# Mutations at the interface of a minibinder and an SseB-like protein

The binder covered a largely helical surface of a type III secretion system SseB-like protein from Micromonosporaceae, where leucines, valines and glycines lay beside several charged residues. The starting design, a 65-residue minibinder, met this surface mainly through its second and third helices.

Target sequence: MTDESGATPEIRAILDRSALQSYARGHVHVGEVLGEVTAERDTVIGIPAAALSAAHAAHLDDKDARALLRLVASLPSTTVLDLDRQAAEDMAGALVVTDGDLSLAHGVWAANDLGVLYLTADPGAVSALVPADNILTIPRDDA

Starting design: RSEEHRRELLKLAEEKVEKLIRERGITSEKEKERLRRKLYAAFQFGWIMGFTPEEFKEALKLFEQ

This is the structural model for those sequences.
Amino acid sequence: MTDESGATPEIRAILDRSALQSYARGHVHVGEVLGEVTAERDTVIGIPAAALSAAHAAHLDDKDARALLRLVASLPSTTVLDLDRQAAEDMAGALVVTDGDLSLAHGVWAANDLGVLYLTADPGAVSALVPADNILTIPRDDA
Amino acid sequence: RSEEHRRELLKLAEEKVEKLIRERGITSEKEKERLRRKLYAAFQFGWIMGFTPEEFKEALKLFEQ
């Protein structure tokens, strides 16, 4: 499998911290949006490691929320984007423009670097940072 | 993916909810509804991402921590 030339997952969208936290609360809209995105063949959803960490931190006392976060990170069509040396060096500009918010910066950088959709429950937080045409808003479940 | 497959995954999630309610001794309707919501979200991801019933049953063990 890994001996094929250029055989890496083809990431078509980034799932940000706000979307991860919404899913962890059990909001079904994340699944609905993913259904729309995965209607395209060979879609892989990237999950920034820093966003995943922040989402877990927000739910440390909620074991069922953390189970959902582990599930979404383990799905065959999702992949966790490592914050390795290259990513850490290359995302520095994003870290500046997000005022040091590492979890936001990782996702913003990844989406812009890859030129892919940015799936978010908080489009206002990224409206100046990601092209509007790439923002896919996950409705808030705030009846 | 077939409607029968979808129903099978949903049934697994619903059975898991009932098992957890019994095991954890949940009596609050609010807490039961929160649990149902989370397990339904797990079902949606399992179905959307093409889990087999066996893969989904294994994934549901994440809620046993």
């Amino acid at each position: 499998m890994t001996d094929e030339s250029g055989a890496t997952p083809e990431i078509r969208a980034i799932l940000d911290r706000s979307a991860l936290q919404s899913y962890a609360r059990g909001h079904v809209h994340v699944g609905e949006v993913l259904g729309e995105v995965t209607a395209e063949r060979d879609t892989v959803i990237g999950i920034p490691a820093a966003a995943l960490s922040a989402a877990h931190a927000a739910h440390l006392d909620d074991k069922d929320a953390r189970a959902l976060l582990r599930l979404v990170a383990s799905l065959p069509s999702t992949t966790v984007l490592d914050l390795d040396r290259q990513a850490a060096e290359d995302m520095a500009g994003a870290l500046v423009v997000t005022d040091g918010d590492l979890s936001l910066a990782h996702g913003v950088w990844a989406a812009n670097d890859l030129g892919v959709l940015y799936l978010t429950a908080d489009p206002g937080a990224v409206s100046a940072l990601v092209p509007a045409d790439n923002i896919l808003t996950i409705p808030r479940d705030d009846a | 993916r077939s409607e029968e497959h979808r129903r099978e995954l949903l049934k697994l999630a619903e059975e898991k909810v009932e098992k957890l309610i019994r095991e954890r001794g949940i009596t609050s309707e609010k807490e039961k509804e929160r649990l149902r919501r989370k397990l339904y979200a797990a079902f949606q991801f399992g179905w959307i991402m093409g889990f087999t019933p066996e893969e989904f049953k294994e994934a549901l063990k994440l809620f046993e921590q």

All structures and binding outcomes were computed by a structure prediction model rather than measured. Each variant was made from, and compared with, the working design: the best one up to that point. Mutated positions always belong to the binder.

## M to Q at position 49 and F to W at position 63

M49 lay against target L34 and L75, and F63 against target D64, A67 and L68. For this pair, predicted binding held about steady, and the starting design was kept.

Q49 retained L75 and hydrogen-bonded to target S77, while W63 added a hydrogen bond to D64. Binder F51 lost target L71 and L75, and binder L62 lost A67, so polar gains may have offset weaker packing.

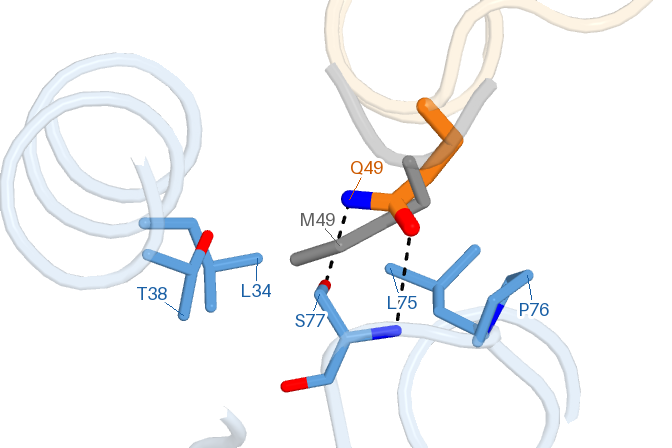
M to Q at position 49 near target L34, L75 and S77, with the old side chain gray, the new one orange and target residues blue. The close-ups each come from a single predicted structure, whose polar contacts are dashed; the discussion ignores those that don't recur across predictions.

## L to M at position 35 and Y to F at position 40

In helix 2, L35 grazed target D64 and Y40 rested on target V28. The variant may well bind far less tightly than the working design, according to the prediction.

The model could not place it reliably. Both mutations were conservative, and the earlier contacts did not explain the loss.

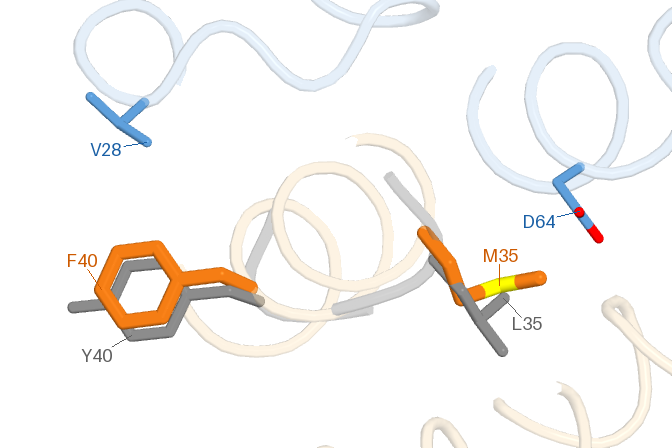
Y to F at position 40 and L to M at position 35, with target V28 and D64.

## R to H at position 37 and F to W at position 51

R37 lay over target G26, and the loop residue F51 covered target L71 and L75. Modelled binding moved sharply downward.

H37 scarcely reached G26, whereas W51 kept both leucines. The shorter histidine or the bulkier tryptophan could have been responsible.

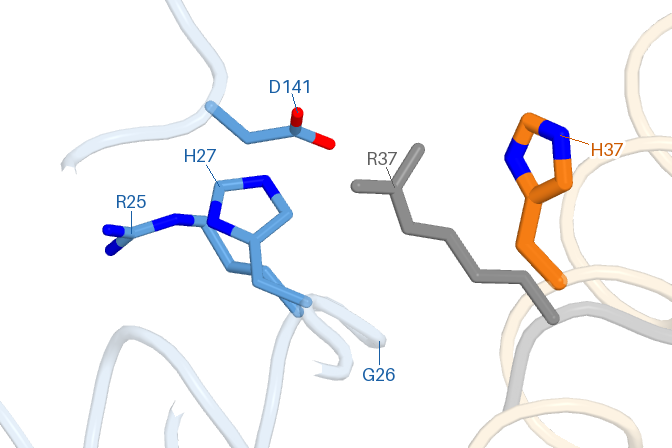
R to H at position 37, with target R25, G26 and H27.

## R to Q at position 24 and L to Q at position 62

R24, in helix 1, formed a salt bridge with target D64. L62, in helix 3, touched target A67, R70 and L71. The pair was predicted to hurt binding badly.

No dependable complex emerged. The glutamines removed a charge pair and a nonpolar contact together, and either loss may have mattered.

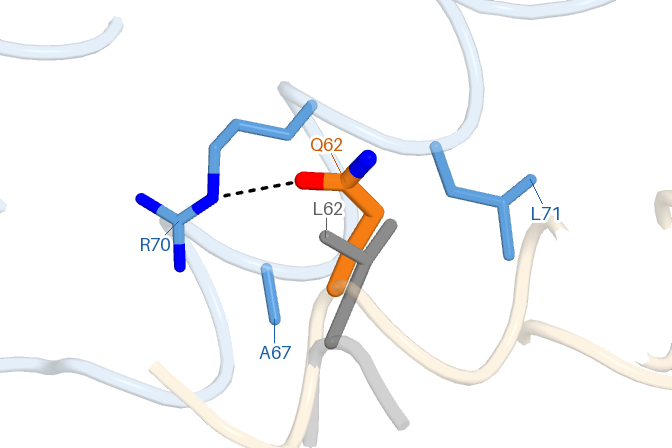
L to Q at position 62, with target A67, R70 and L71.

## R to A at position 24 and F to S at position 51

R24 paired with target D64, and F51 covered target L71 and L75. Predicted binding was much lower for this variant.

Its placement was uncertain. Alanine cannot form a salt bridge, and serine is probably too small and polar to cover leucines.

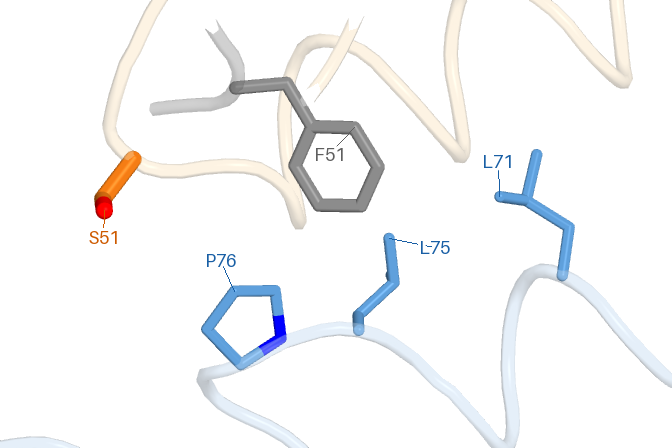
F to S at position 51, laid onto the earlier design's pose, with target L71, L75 and P76.

## L to M at position 35 and L to A at position 62

L35 only brushed target D64, while L62 sat against target A67, R70 and L71. This variant was expected to bind far less tightly.

The model found no convincing arrangement. Alanine may have left a gap beside L71, although M35 had also appeared in an earlier weak variant.

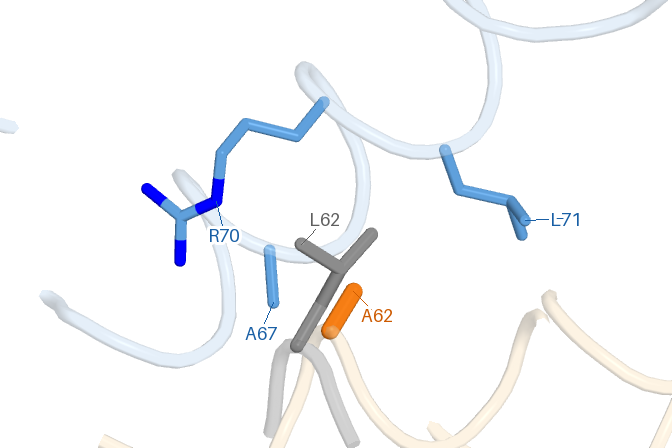
L to A at position 62, with target A67, R70 and L71.

## R to H at position 24

Here R24, the partner of target D64, was changed alone. Per the model, binding fell steeply.

The complex was again unresolved. Histidine is shorter and mostly uncharged at neutral pH, so this result pointed to the salt bridge as an important anchor.

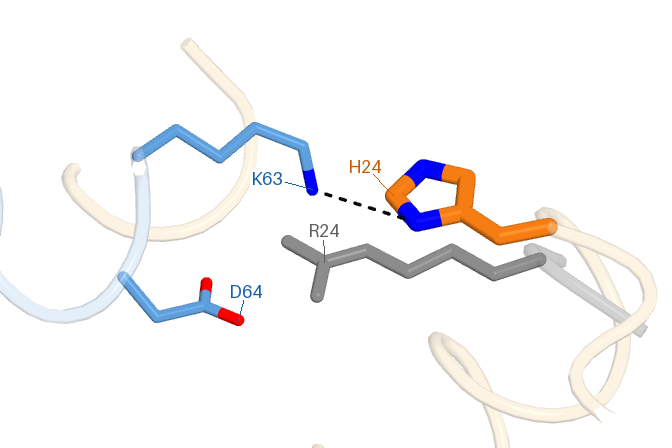
R to H at position 24, with target K63 and D64.

## L to M at position 35 and Q to M at position 65

L35 made marginal contact with target D64, and the terminal Q65 hydrogen-bonded to target R70. The mutations harmed predicted binding greatly.

M35 settled against D64, and M65 touched R70 without the hydrogen bond. Binder Q44 and I48 gained contact with target E32, while binder L62 lost A67. Every variant carrying M35 fared poorly, making it suspect, but it was never tested alone.

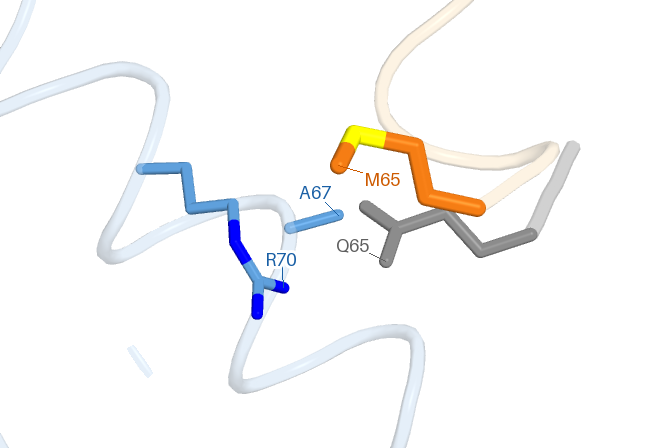
Q to M at position 65, with target A67 and R70.

## A to K at position 42

A42, in helix 2, lightly touched target Y23, L68 and L71. With lysine, computed binding was far lower.

No trustworthy placement was obtained. A long, charged side chain probably could not fit this confined, nonpolar site.

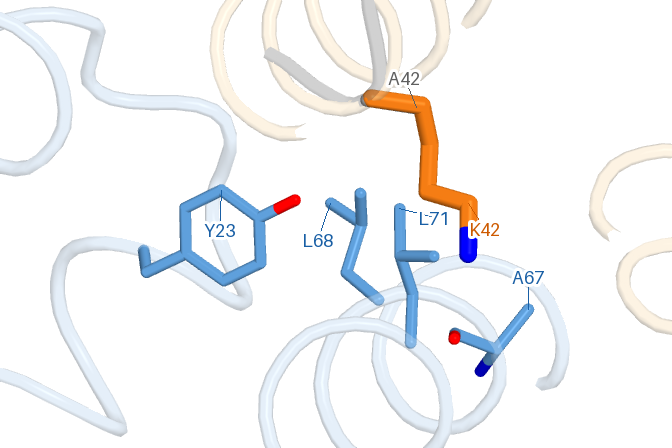
A to K at position 42, laid onto the earlier design's pose, with target Y23, L68 and L71.

## A to E at position 41 and F to L at position 51

A41 sat against target G26 and made a backbone hydrogen bond to target Y23, while F51 covered target L71 and L75. The prediction suggested much looser binding.

E41 touched Y23, G26 and L68 but lacked the hydrogen bond, and L51 had no consistent target contact. A partly buried carboxylate and the missing aromatic ring were both plausible causes.

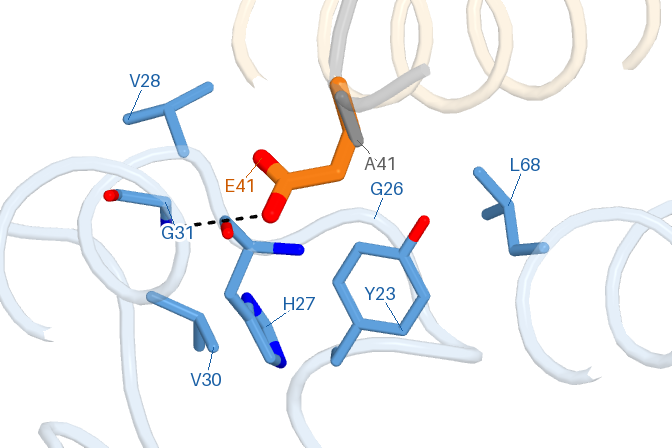
A to E at position 41, with target Y23, G26 and L68.

## L to I at position 62

L62 contacted target A67, R70 and L71. After this mutation, modelled binding dropped sharply.

I62 kept A67 and R70 but lost L71, as did binder F51. Isoleucine branches closer to the backbone, so leucine's shape seemed to matter beyond its hydrophobicity, consistent with the glutamine and alanine variants.

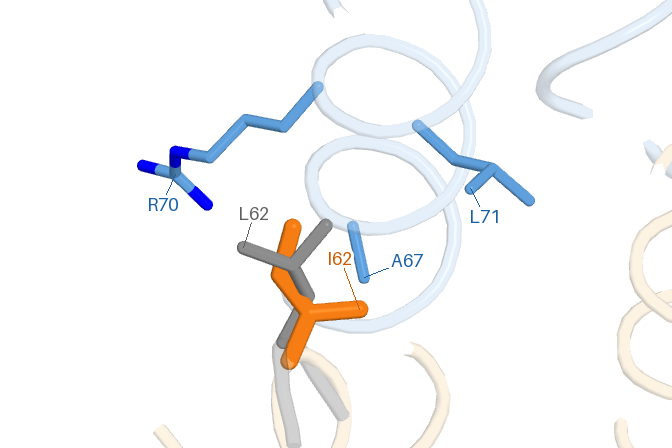
L to I at position 62, with target A67, R70 and L71.

## A to F at position 59

A59, in helix 3, just reached target L71. Phenylalanine was predicted to weaken binding severely.

F59 contacted target L71 and S74, while binder F51 lost L71. The ring may have crowded this region, although F51 had lost the same contact in the first variant without a net penalty.

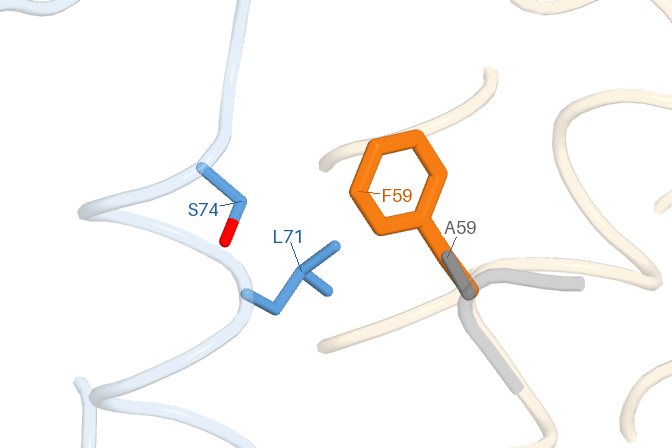
A to F at position 59, with target L71 and S74.

## K to F at position 38

K38, in helix 2, formed a salt bridge with target D62 and lay along target D64 and L68. Predicted binding was higher, and this variant became the working design.

F38 kept D64 and L68 and also reached target R25, G26 and A65. Binder R34 took over the salt bridge to D62, and binder R37 gained a hydrogen bond to the R25 backbone. The ring apparently filled the site more fully while a neighbor preserved the charge pairing.

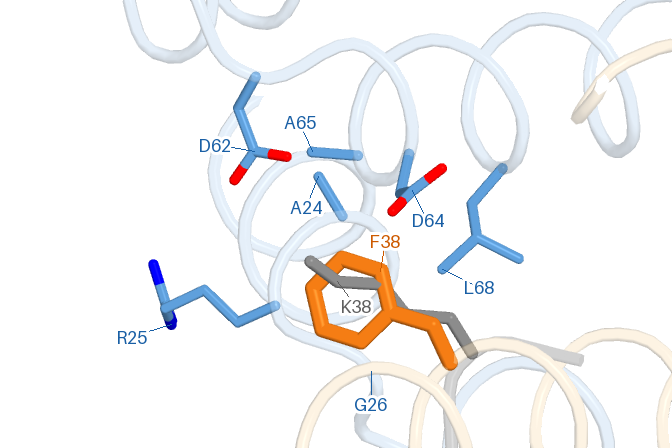
K to F at position 38, with target R25, G26, D62, D64, A65 and L68.

## R to W at position 24 and R to W at position 34

In the new working design, R24 paired with target D64 despite the like charge of target K63 nearby, and R34 paired with target D62. The variant was expected to bind far more weakly.

The model settled on no reliable complex. Tryptophan could supply neither salt bridge, a likely cause given the other results at position 24.

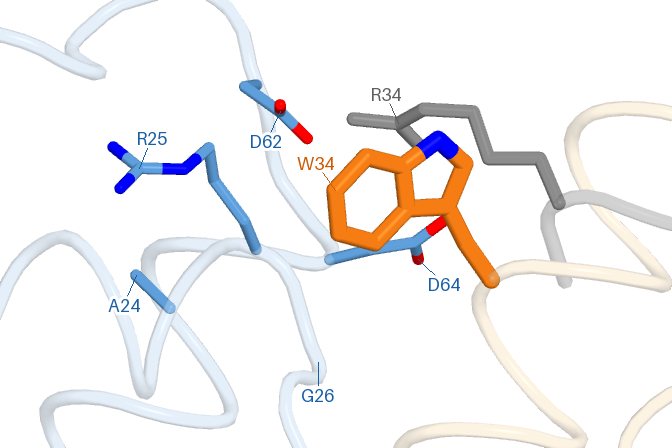
R to W at position 34, with target R25, D62 and D64.

## Y to V at position 40 and A to P at position 41

Y40 rested on target V28. A41 touched target Y23, G26 and L68, with its backbone hydrogen bond to Y23. Computed binding moved far downward.

The binder's position could not be established. Proline may have distorted helix 2, and valine offered less surface to V28; their effects were not separated.

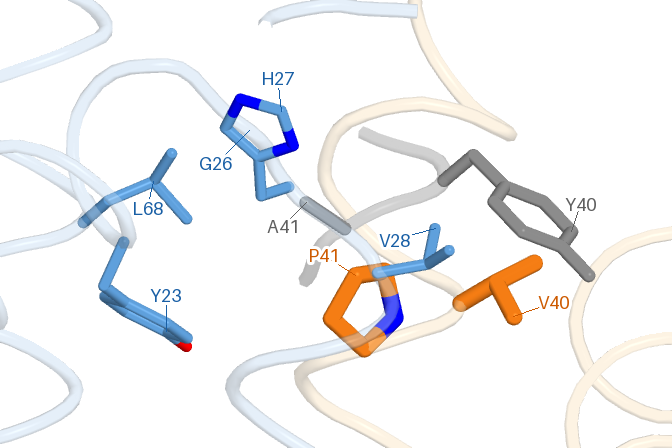
A to P at position 41 and Y to V at position 40, with target Y23, G26, V28 and L68.

## F to M at position 45 and M to Q at position 49

F45 contacted target Y23, G31, L34, L71, V72 and L75, while M49 touched L34 and L75. The pair helped predicted binding greatly and was carried forward.

M45 kept these contacts except V72. Q49 gave up L34, retained L75 and hydrogen-bonded to target S77. Flexible methionine may have fitted the nonpolar patch more comfortably, with glutamine suiting its polar edge. Q49 had earlier appeared in a neutral variant, but with a different partner mutation and background, so neither change could be credited alone.

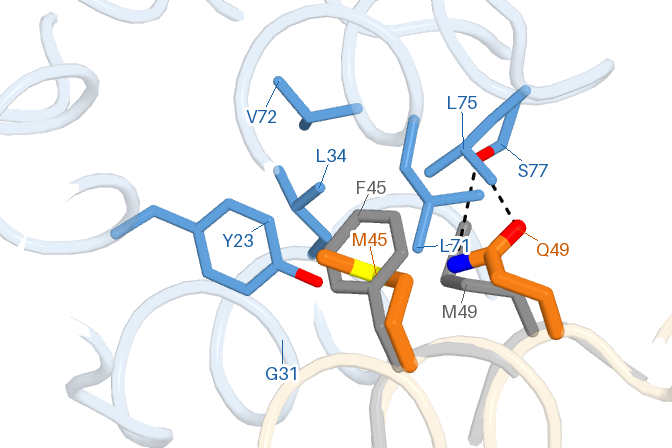
F to M at position 45 and M to Q at position 49, with target Y23, L34, L71, V72, L75 and S77.

## The final design

The last variant was the best overall, carrying F38, M45 and Q49. Its interface was modelled with confidence, and it was predicted to bind far better than the starting design.

Final design: RSEEHRRELLKLAEEKVEKLIRERGITSEKEKERLRRFLYAAFQMGWIQGFTPEEFKEALKLFEQ

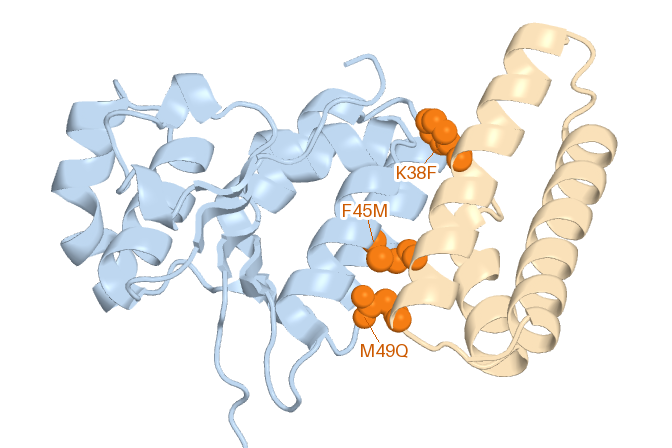
The final complex, with the target pale blue, the binder pale orange and side chains that differ from the start as orange spheres.

## What the target favored

The predictions favored a nonpolar center with polar anchors around it. At the center were an aromatic ring at binder position 38, between target G26 and L68, and methionine at 45, against target Y23, L34, L71 and L75, accompanied by glutamine at 49 reaching target S77. Leucine at 62 and phenylalanine at 51 covered target L71, while binder Y40 and F63 met target V28 and L68, respectively. Around the edge, arginines at 24 and 34 paired with target D64 and D62, and arginine at 37 bonded to the target R25 backbone.

The predictions disfavored replacing binder R24 or L62, even conservatively, and putting lysine at 42 or phenylalanine at 59 in place of alanine. Paired mutations gave less certain grounds for keeping binder L35, Y40, A41 and F51.